The target was a diguanylate cyclase from the Vibrio harveyi group: MALILLDVDFFKPFNDNYGHIEGDRCLQALANQLKVTFSRSGEYVGRYGGEEFVILLGGTDANGAEKEAERIHKAILCLEYKHEYSSIESFVTVSQGVFVFQATGKENIADLYATADRALYTSKSRGRNTYTVVNAS

The starting binder was a nanobody (VHH) of 117 residues: QVQLQESGGGLVQAGGSLRLSCAASGSNIRFFAMGWYRQAPGKQRELVAVIIVDGPMYADSVKGRFTISRDNAKNTVYLQMDSLRPEDTAVYYCNAVAVREGGREYWGQGTQVTVSS

Here is the predicted structure of the unmutated complex.
């Protein structure tokens, strides 16, 4: 399984310069694109809070999770949603924290989120617009 | 702050069924990963099932027999337990994990499930 935490890069400058109505349109466009990208059984997309998304992928190993993170990266860039106030690109980008694990019944759910959140922080520290994969196995 | 209250536990014969409920108050469950843990006497508490973004995940020991679900309108999470076995005897705890803030946890007080042979 893979748990993916995803955050929109430079979303505060986006809202500060385009306004909250455009910010909401941007988040909705991202949500729709992610739901189209992950529409199969065992794939789940949710938005939690302002610019944060959670994706759960069943039956995914580390190599598969890396391919799905790259697929997310490309899908978001394909929107070509303008972001003139990003420090890194002309379009909206996302950073991802990916945690690959097997559901054995010994996991603590809080630790799954904490691990994926640390991976997301690492992606932001590396310059954003990237992903970090952590594998439990 | 979310408060969790389990119900639906009891005594049941092996092969029988029970449905546990976890009613949440103080916050909307859609913002949480919602789950069930169990603890038998003298054993460590173990994950039984969790629902993350409407995606269920199960421990191997209950897969195919237990079903987790949620009703956002009732702010309630369910555990349907079928084909019950004596080894399923435990106190079952509802758990909520806040998706934001690195996984802050909330726990119910537990409900006893006893499966007789």
């Amino acid at each position: 399984m893979a748990l993916i935490l995803l955050d929109v890069d430079f979303f505060k400058p986006f809202n500060d310069n385009y306004g909250h109505i455009e910010g909401d349109r941007c988040l909705q466009a991202l949500a729709n694109q992610l739901k189209v990208t992950f529409s199969r059984s065992g794939e789940y997309v949710g938005r939690y809070g302002g610019e944060e998304f959670v994706i759960l992928l069943g039956g995914t190993d580390a190599n598969g999770a890396e391919k799905e993170a790259e697929r997310i990266h490309k899908a978001i860039l394909c929107l070509e949603y303008k972001h003139e106030y990003s420090s890194i690109e002309s379009f909206v980008t996302v950073s991802q924290g990916v945690f690959v694990f097997q559901a054995t019944g010994k996991e603590n759910i809080a630790d799954l989120y904490a691990t994926a959140d640390r991976a997301l922080y690492t992606s932001k520290s590396r310059g954003r617009n990237t992903y970090t994969v952590v594998n439990a196995s | 702050q979310v408060q969790l209250q389990e119900s639906g536990g009891g005594l049941v014969q092996a092969g029988g069924s029970l449905r546990l409920s976890c009613a949440a108050s103080g916050s909307n469950i859609r913002f949480f990963a919602m789950g069930w843990y169990r603890q038998a006497p003298g054993k460590q508490r173990e994950l039984v099932a969790v629902i993350i973004v409407d995606g269920p995940m199960y421990a191997d020991s209950v897969k195919g027999r237990f079903t987790i679900s949620r009703d956002n309108a009732k702010n309630t999470v369910y555990l349907q337990m079928d084909s019950l076995r004596p080894e399923d005897t435990a106190v079952y705890y509802c758990n909520a994990v806040a998706v934001r803030e690195g996984g802050r946890e909330y726990w119910g007080q537990g409900t006893q499930v006893t499966v007789s042979s």

Residues are numbered sequentially along each chain, not by an antibody scheme. The site on the target combined a helix bearing I109, A110 and Y113 with strands bearing Y44, Y48, E52, V54 and L56. In the starting model, the binder's CDR2 lay mainly against the strands, its framework residues Y37 and L47 met target I109, and its CDR3 touched both helix and strands. All structures and outcomes were computed rather than measured, with each edit judged by how a structure prediction model rated the interface. Each candidate was made from the best design so far, called the template.

The first candidate combined G to F at position 55 in CDR2 with V to I at position 99 in CDR3, and was expected to reduce affinity sharply. Binder G55 had only grazed target Y44 and L56, while V99 had rested against target Y48 and Y113. Both edits added bulk, but the candidate could not be placed reliably on the target, and neither edit could be singled out.

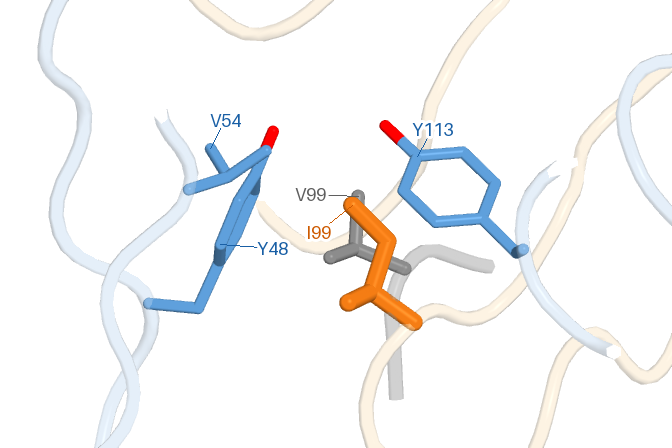
V to I at position 99 near target Y48, V54 and Y113, with the old side chain gray, the new one orange and target residues blue. Here and below, any dashes link polar atoms that lie close in one sampled model; the text follows the consensus of the predictions, so the two can differ.

V to Y at position 50 in CDR2 was expected to enhance affinity, and this candidate became the template. Like the valine, the tyrosine lay against target I109. Elsewhere, binder V97 gained contact with target Y113, and binder R100 now also packed against its salt-bridge partner, target E52. The broad aromatic ring may have covered the nonpolar isoleucine more fully and helped seat the rest of the binder.

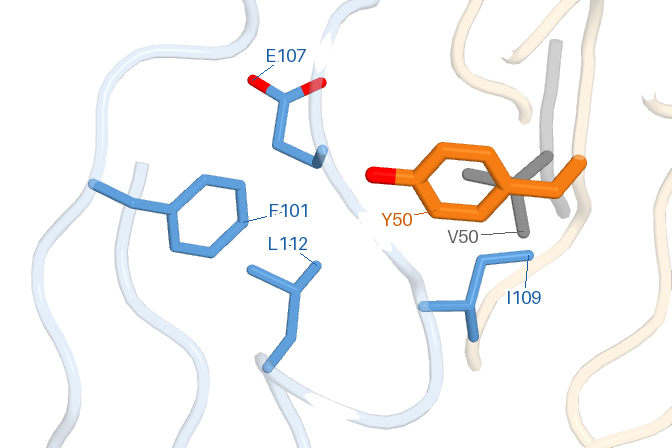
V to Y at position 50, with target F101, E107, I109 and L112.

With G to S at position 102 in CDR3, affinity was expected to stay about the same. The glycine had skimmed target A110, A114 and D117, whereas the serine formed a hydrogen bond to D117. Binder R100, however, lost its packing against target E52, which may have offset the gain. The edit was not kept.

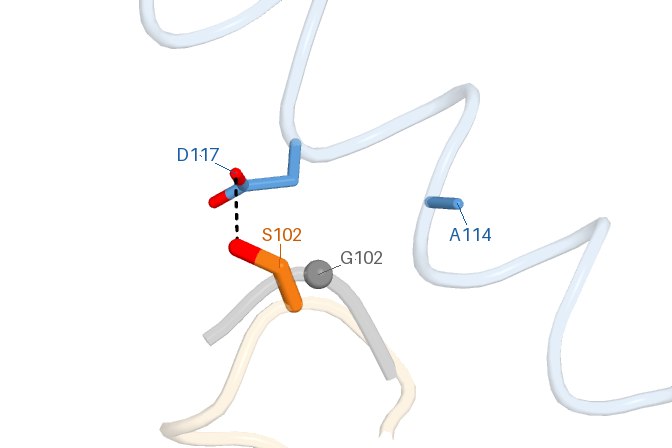
G to S at position 102, with target A114 and D117.

G to D at position 103, also in CDR3, was expected to reduce affinity. The glycine had made light contact with target A110 and Y113, and the aspartate brushed only A110. This small difference did not explain the result, although an unpartnered charge or the loss of glycine's backbone freedom could have contributed.

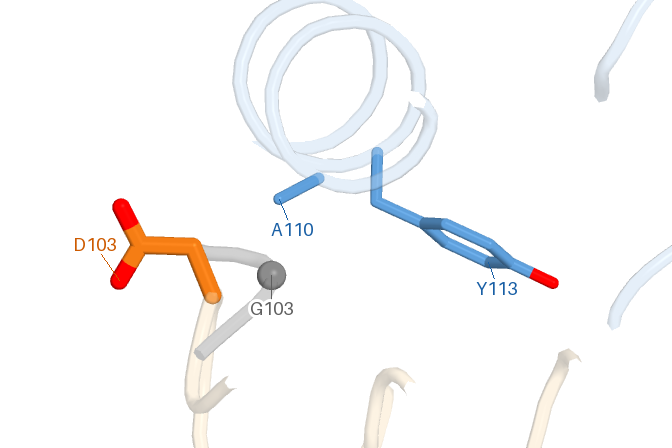
G to D at position 103, with target A110 and Y113.

A large reduction in affinity was expected from I to Q at position 52 in CDR2. The isoleucine had sat against target L56 and Y113, spanning strand and helix, and with glutamine the model found no dependable arrangement. A polar amide probably suited this hydrophobic spot poorly, since burying it costs hydrogen bonds to water.

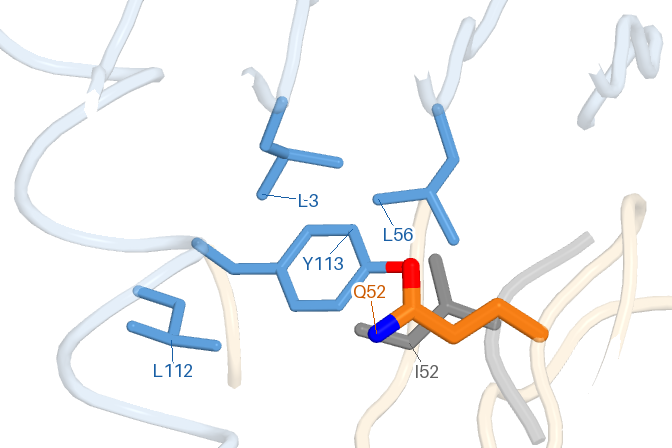
I to Q at position 52, overlaid on the template's pose, with target L3, L56, L112 and Y113.

Together, G to F at position 55 and R to Y at position 100 in CDR3 were expected to enhance affinity, and both entered the template. Where glycine had hardly reached target Y44 and L56, phenylalanine packed against both and against target M1. Binder Y100 kept the arginine's packing against target E52 but gave up the salt bridge. Added nonpolar contact may have outweighed the lost charge pair, though the share of each edit was unknown. The result also showed that F55, present in the first candidate, could be accommodated in this background.

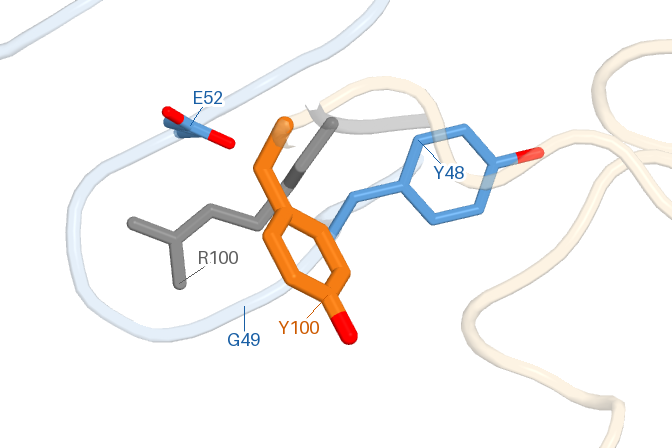
R to Y at position 100, with target Y48, G49 and E52.

The next candidate paired V to F at position 99 with E to N at position 105, both in CDR3, and was expected to reduce affinity greatly. Binder V99 had nestled among target Y48, V54 and Y113, and binder E105 had touched target A110. No reliable complex emerged. Phenylalanine may have been too large for the space between the tyrosines, but the shorter, neutral residue at 105 could also have mattered.

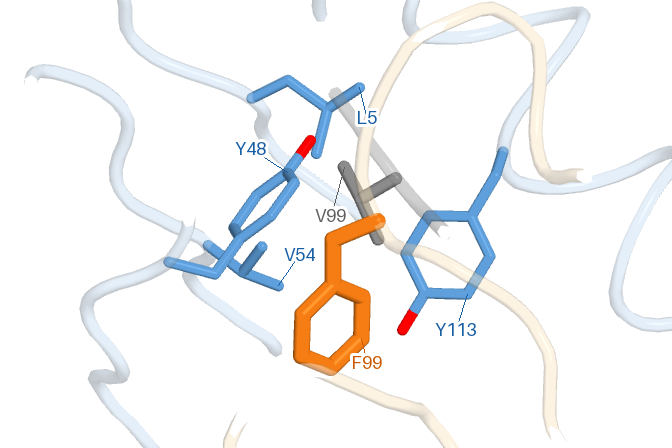
V to F at position 99, with target L5, Y48, V54 and Y113.

Y to L at position 50 with V to A at position 99 was expected to reduce affinity steeply. These edits removed the ring that lay on target I109 and trimmed the side chain facing target Y48, V54 and Y113. The binder's placement became uncertain, so new contacts could not be read. Lost packing at either position, or both, was a plausible cause.

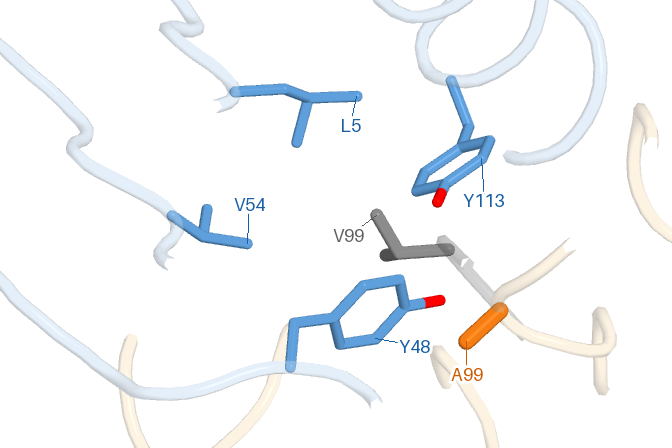
V to A at position 99, with target L5, Y48, V54 and Y113.

For Y to R at position 50 combined with E to Q at position 105, the expected reduction in affinity was large. The template's residues had contacted target I109 and A110, respectively, and the candidate had no trustworthy binding geometry. A positive charge beside the hydrophobic I109 may have been unfavorable, although its effect could not be separated from that of neutralizing position 105.

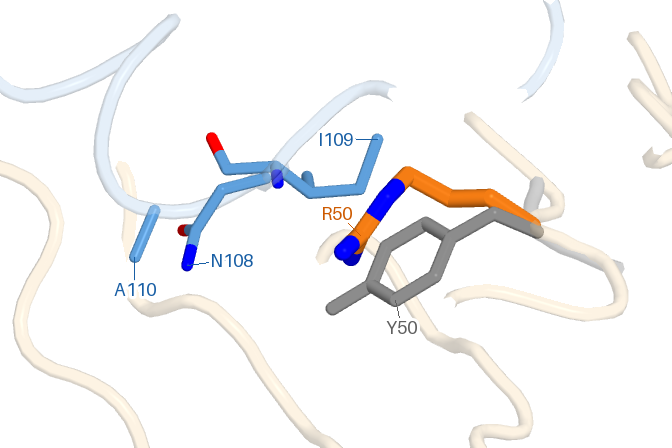
Y to R at position 50, overlaid on the template's pose, with target N108, I109 and A110.

Y to V at position 50, which restored the starting residue, was expected to reduce affinity sharply. Valine still touched target I109, but binder L47 lost contact with target G105, while binder V53 gained a backbone hydrogen bond to target Y48. This single edit supported the earlier preference for tyrosine over valine and suggested that merely reaching I109 was not enough.

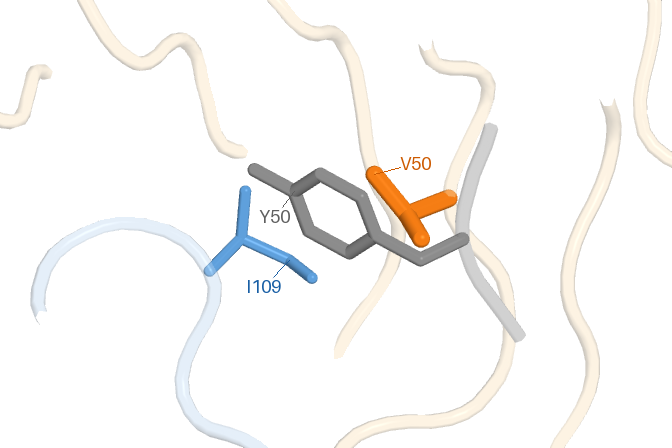
Y to V at position 50, with target I109.

V to L at position 53 in CDR2 was expected to reduce affinity by a wide margin. Valine had lain against target Y44, V45 and V54, and leucine kept these partners while adding target G46 and Y48. At the same time, binder L47 drew away from target G105. The longer side chain may have disturbed the fit elsewhere, so wider local contact did not make a better interface.

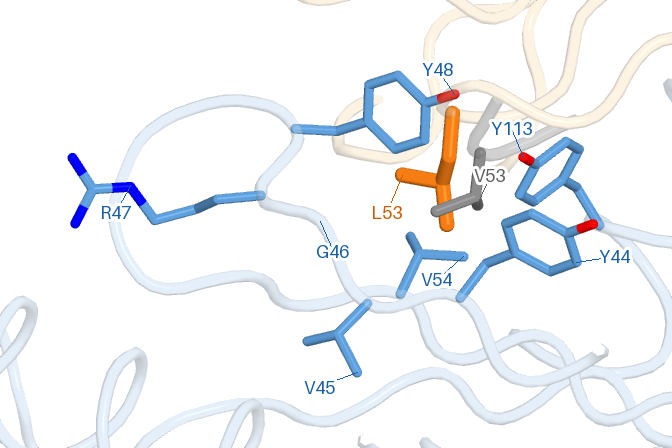
V to L at position 53, with target Y44, V45, G46, R47, Y48, V54 and Y113.

A candidate carrying Y to W at position 50 and V to L at position 97 in CDR3 was expected to reduce affinity greatly. Both template residues had pressed on target I109, and binder V97 had also met target A110 and Y113. The model could not position the candidate with confidence. Enlarging two side chains around the same target residue may have crowded the helix, but neither edit was tested alone.

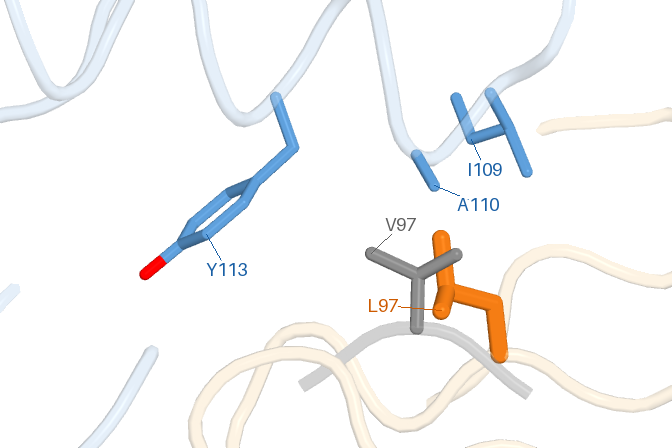
V to L at position 97, with target I109, A110 and Y113.

M to T at position 57 in CDR2 was expected to cause a large reduction in affinity. In the template, the methionine had only glancing contact with target A103 and E107, yet the threonine version yielded no reliable complex. Such light contacts did not account for an effect of this size.

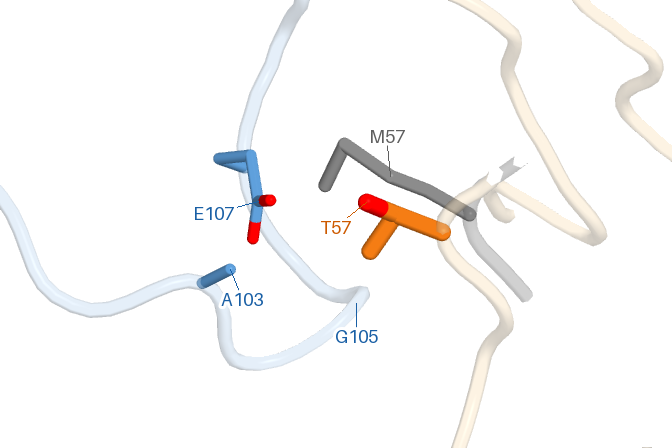
M to T at position 57, with target A103, G105 and E107.

A to Y at position 33 in CDR1, made with Y to R at position 100, was expected to reduce affinity steeply. The alanine had rested on target Y113, and the tyrosine reached target Y48 as well. At position 100, packing against target E52 gave way to a hydrogen bond with the backbone of target G49. The whole binder shifted: its F31 and F32 gained backbone hydrogen bonds to target Y48, its L47 moved from target G105 to I109, and its V53 left target Y44 and V45. The bulk at 33 may have forced this movement, though the loss of Y100 could also have contributed.

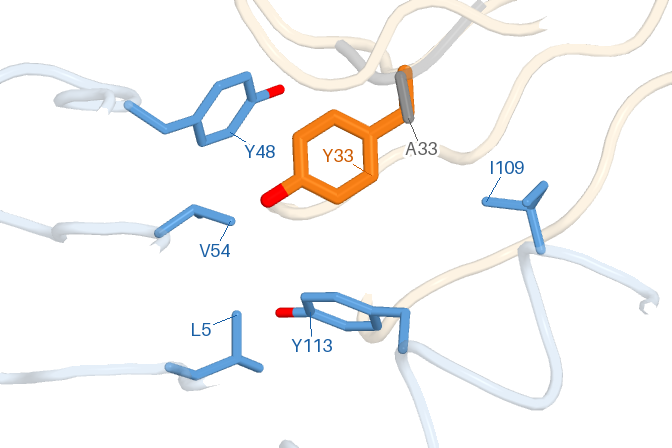
A to Y at position 33, with target L5, Y48, V54, I109 and Y113.

Y to F at position 50 was expected to leave affinity essentially unchanged, and the template kept its tyrosine. Both rings lay against target I109. The hydroxyl therefore appeared dispensable in this template, pointing to the aromatic ring as the source of the advantage over valine.

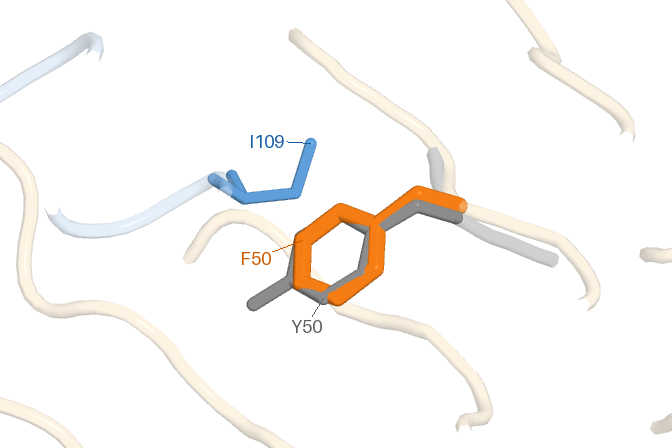
Y to F at position 50, with target I109.

V to P at position 99 was expected to enhance affinity greatly, and the candidate became the template. Proline touched the same target residues as valine, namely Y48, V54 and Y113, but the surrounding interface reorganized. Binder F31 in CDR1 gained packing against target G46 and V54 and a backbone hydrogen bond to target Y113. Binder V53 released target V45 and V54, and binder F55 released target Y44. Proline's compact ring restricts the backbone, and it may have held CDR3 in a shape that let CDR1 approach the target.

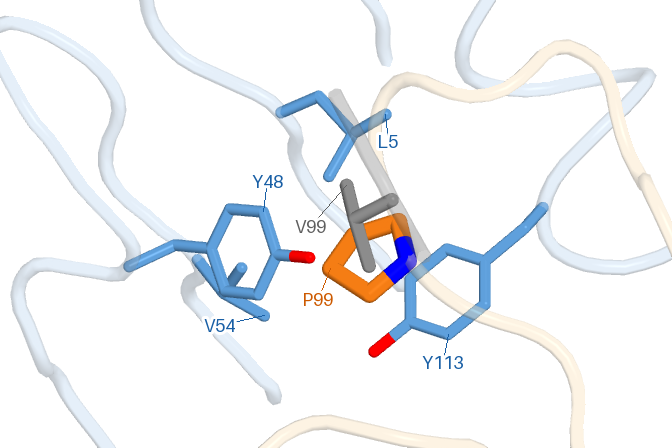
V to P at position 99, with target L5, Y48, V54 and Y113.

Reduced affinity was expected from Y to G at position 50. In the proline-containing template, the tyrosine had hydrogen-bonded to target E107 and packed against target E107, I109 and L112, whereas glycine scarcely reached I109. Binder Y37 lost its hydrogen bond to the I109 backbone, and binder F32 and V97 lost contact with target Y48 and Y113, respectively. New contacts from binder I52 to target Y113, and from binder D54 and F55 to target Y44, apparently did not make up for the missing ring.

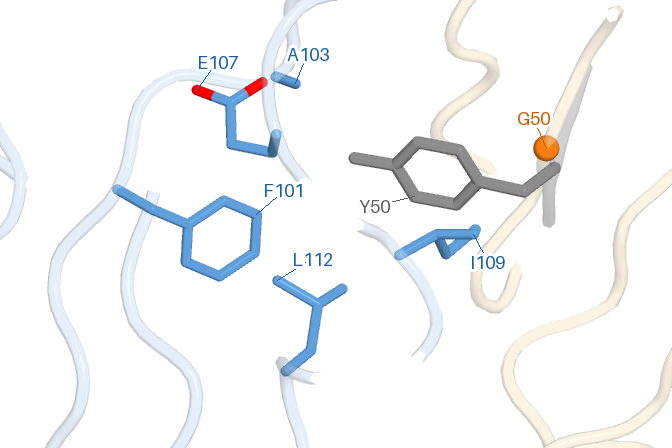
Y to G at position 50, with target F101, A103, E107, I109 and L112.

P to I at position 99 was expected to reduce affinity sharply. Isoleucine kept contact with target Y48 and Y113 but not V54. Binder F31 lost the contacts it had gained with proline, while binder V53 and F55 recovered their earlier ones. This reversal supported the inference that proline acted through loop shape and the placement of CDR1, which a larger hydrophobic side chain did not reproduce.

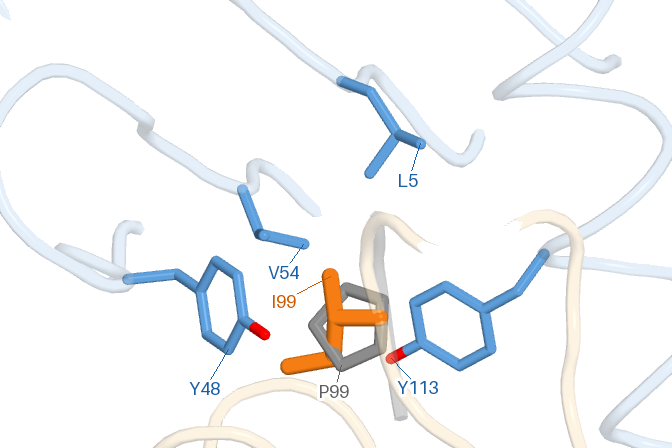
P to I at position 99, with target L5, Y48, V54 and Y113.

The best design carried V to Y at position 50, G to F at position 55, V to P at position 99 and R to Y at position 100. Its interface was predicted with confidence, and the edits together were expected to enhance affinity greatly over the starting binder.

Its sequence was: QVQLQESGGGLVQAGGSLRLSCAASGSNIRFFAMGWYRQAPGKQRELVAYIIVDFPMYADSVKGRFTISRDNAKNTVYLQMDSLRPEDTAVYYCNAVAPYEGGREYWGQGTQVTVSS

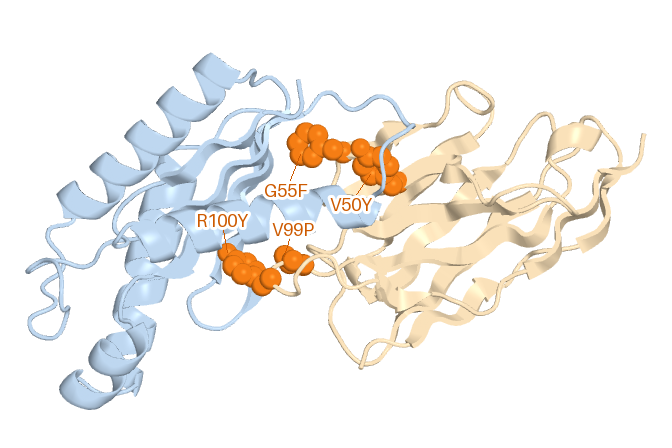
The final complex, with the target pale blue, the binder pale orange and the side chains that differ from the start as orange spheres.

Overall, the predictions favored a largely nonpolar binder face spanning the target's helix and strands. The clearest preferences were proline at binder position 99, against target Y48, V54 and Y113, and an aromatic ring at position 50, against target I109. Phenylalanine matched tyrosine there, but was tested only before the hydrogen bond to target E107 appeared. Aromatic residues at 55 and 100 were favored as a pair. In the final model, binder F55 covered target M1, G42 and L56, while binder Y100 lay among target L5, Y48, E52, F53 and L120 and hydrogen-bonded to the backbone of target L6 and F53. Binder F31 spread over the strands, binder Y37 bonded to the backbone of target I109, and binder E101 and G102 made backbone hydrogen bonds to target D117.

The predictions also favored keeping binder I52, V53, M57 and G103 over glutamine, leucine, threonine and aspartate, respectively, and disfavored valine or glycine at 50 and isoleucine at 99. Added bulk at 33 or 97, amides at 105, alanine or phenylalanine at 99, and leucine, arginine or tryptophan at 50 fared poorly too, but were seen only in paired edits, so the case against each was less certain. An extra contact or hydrogen bond did not by itself raise predicted affinity, which seemed to depend on how well each side chain let the rest of the binder fit.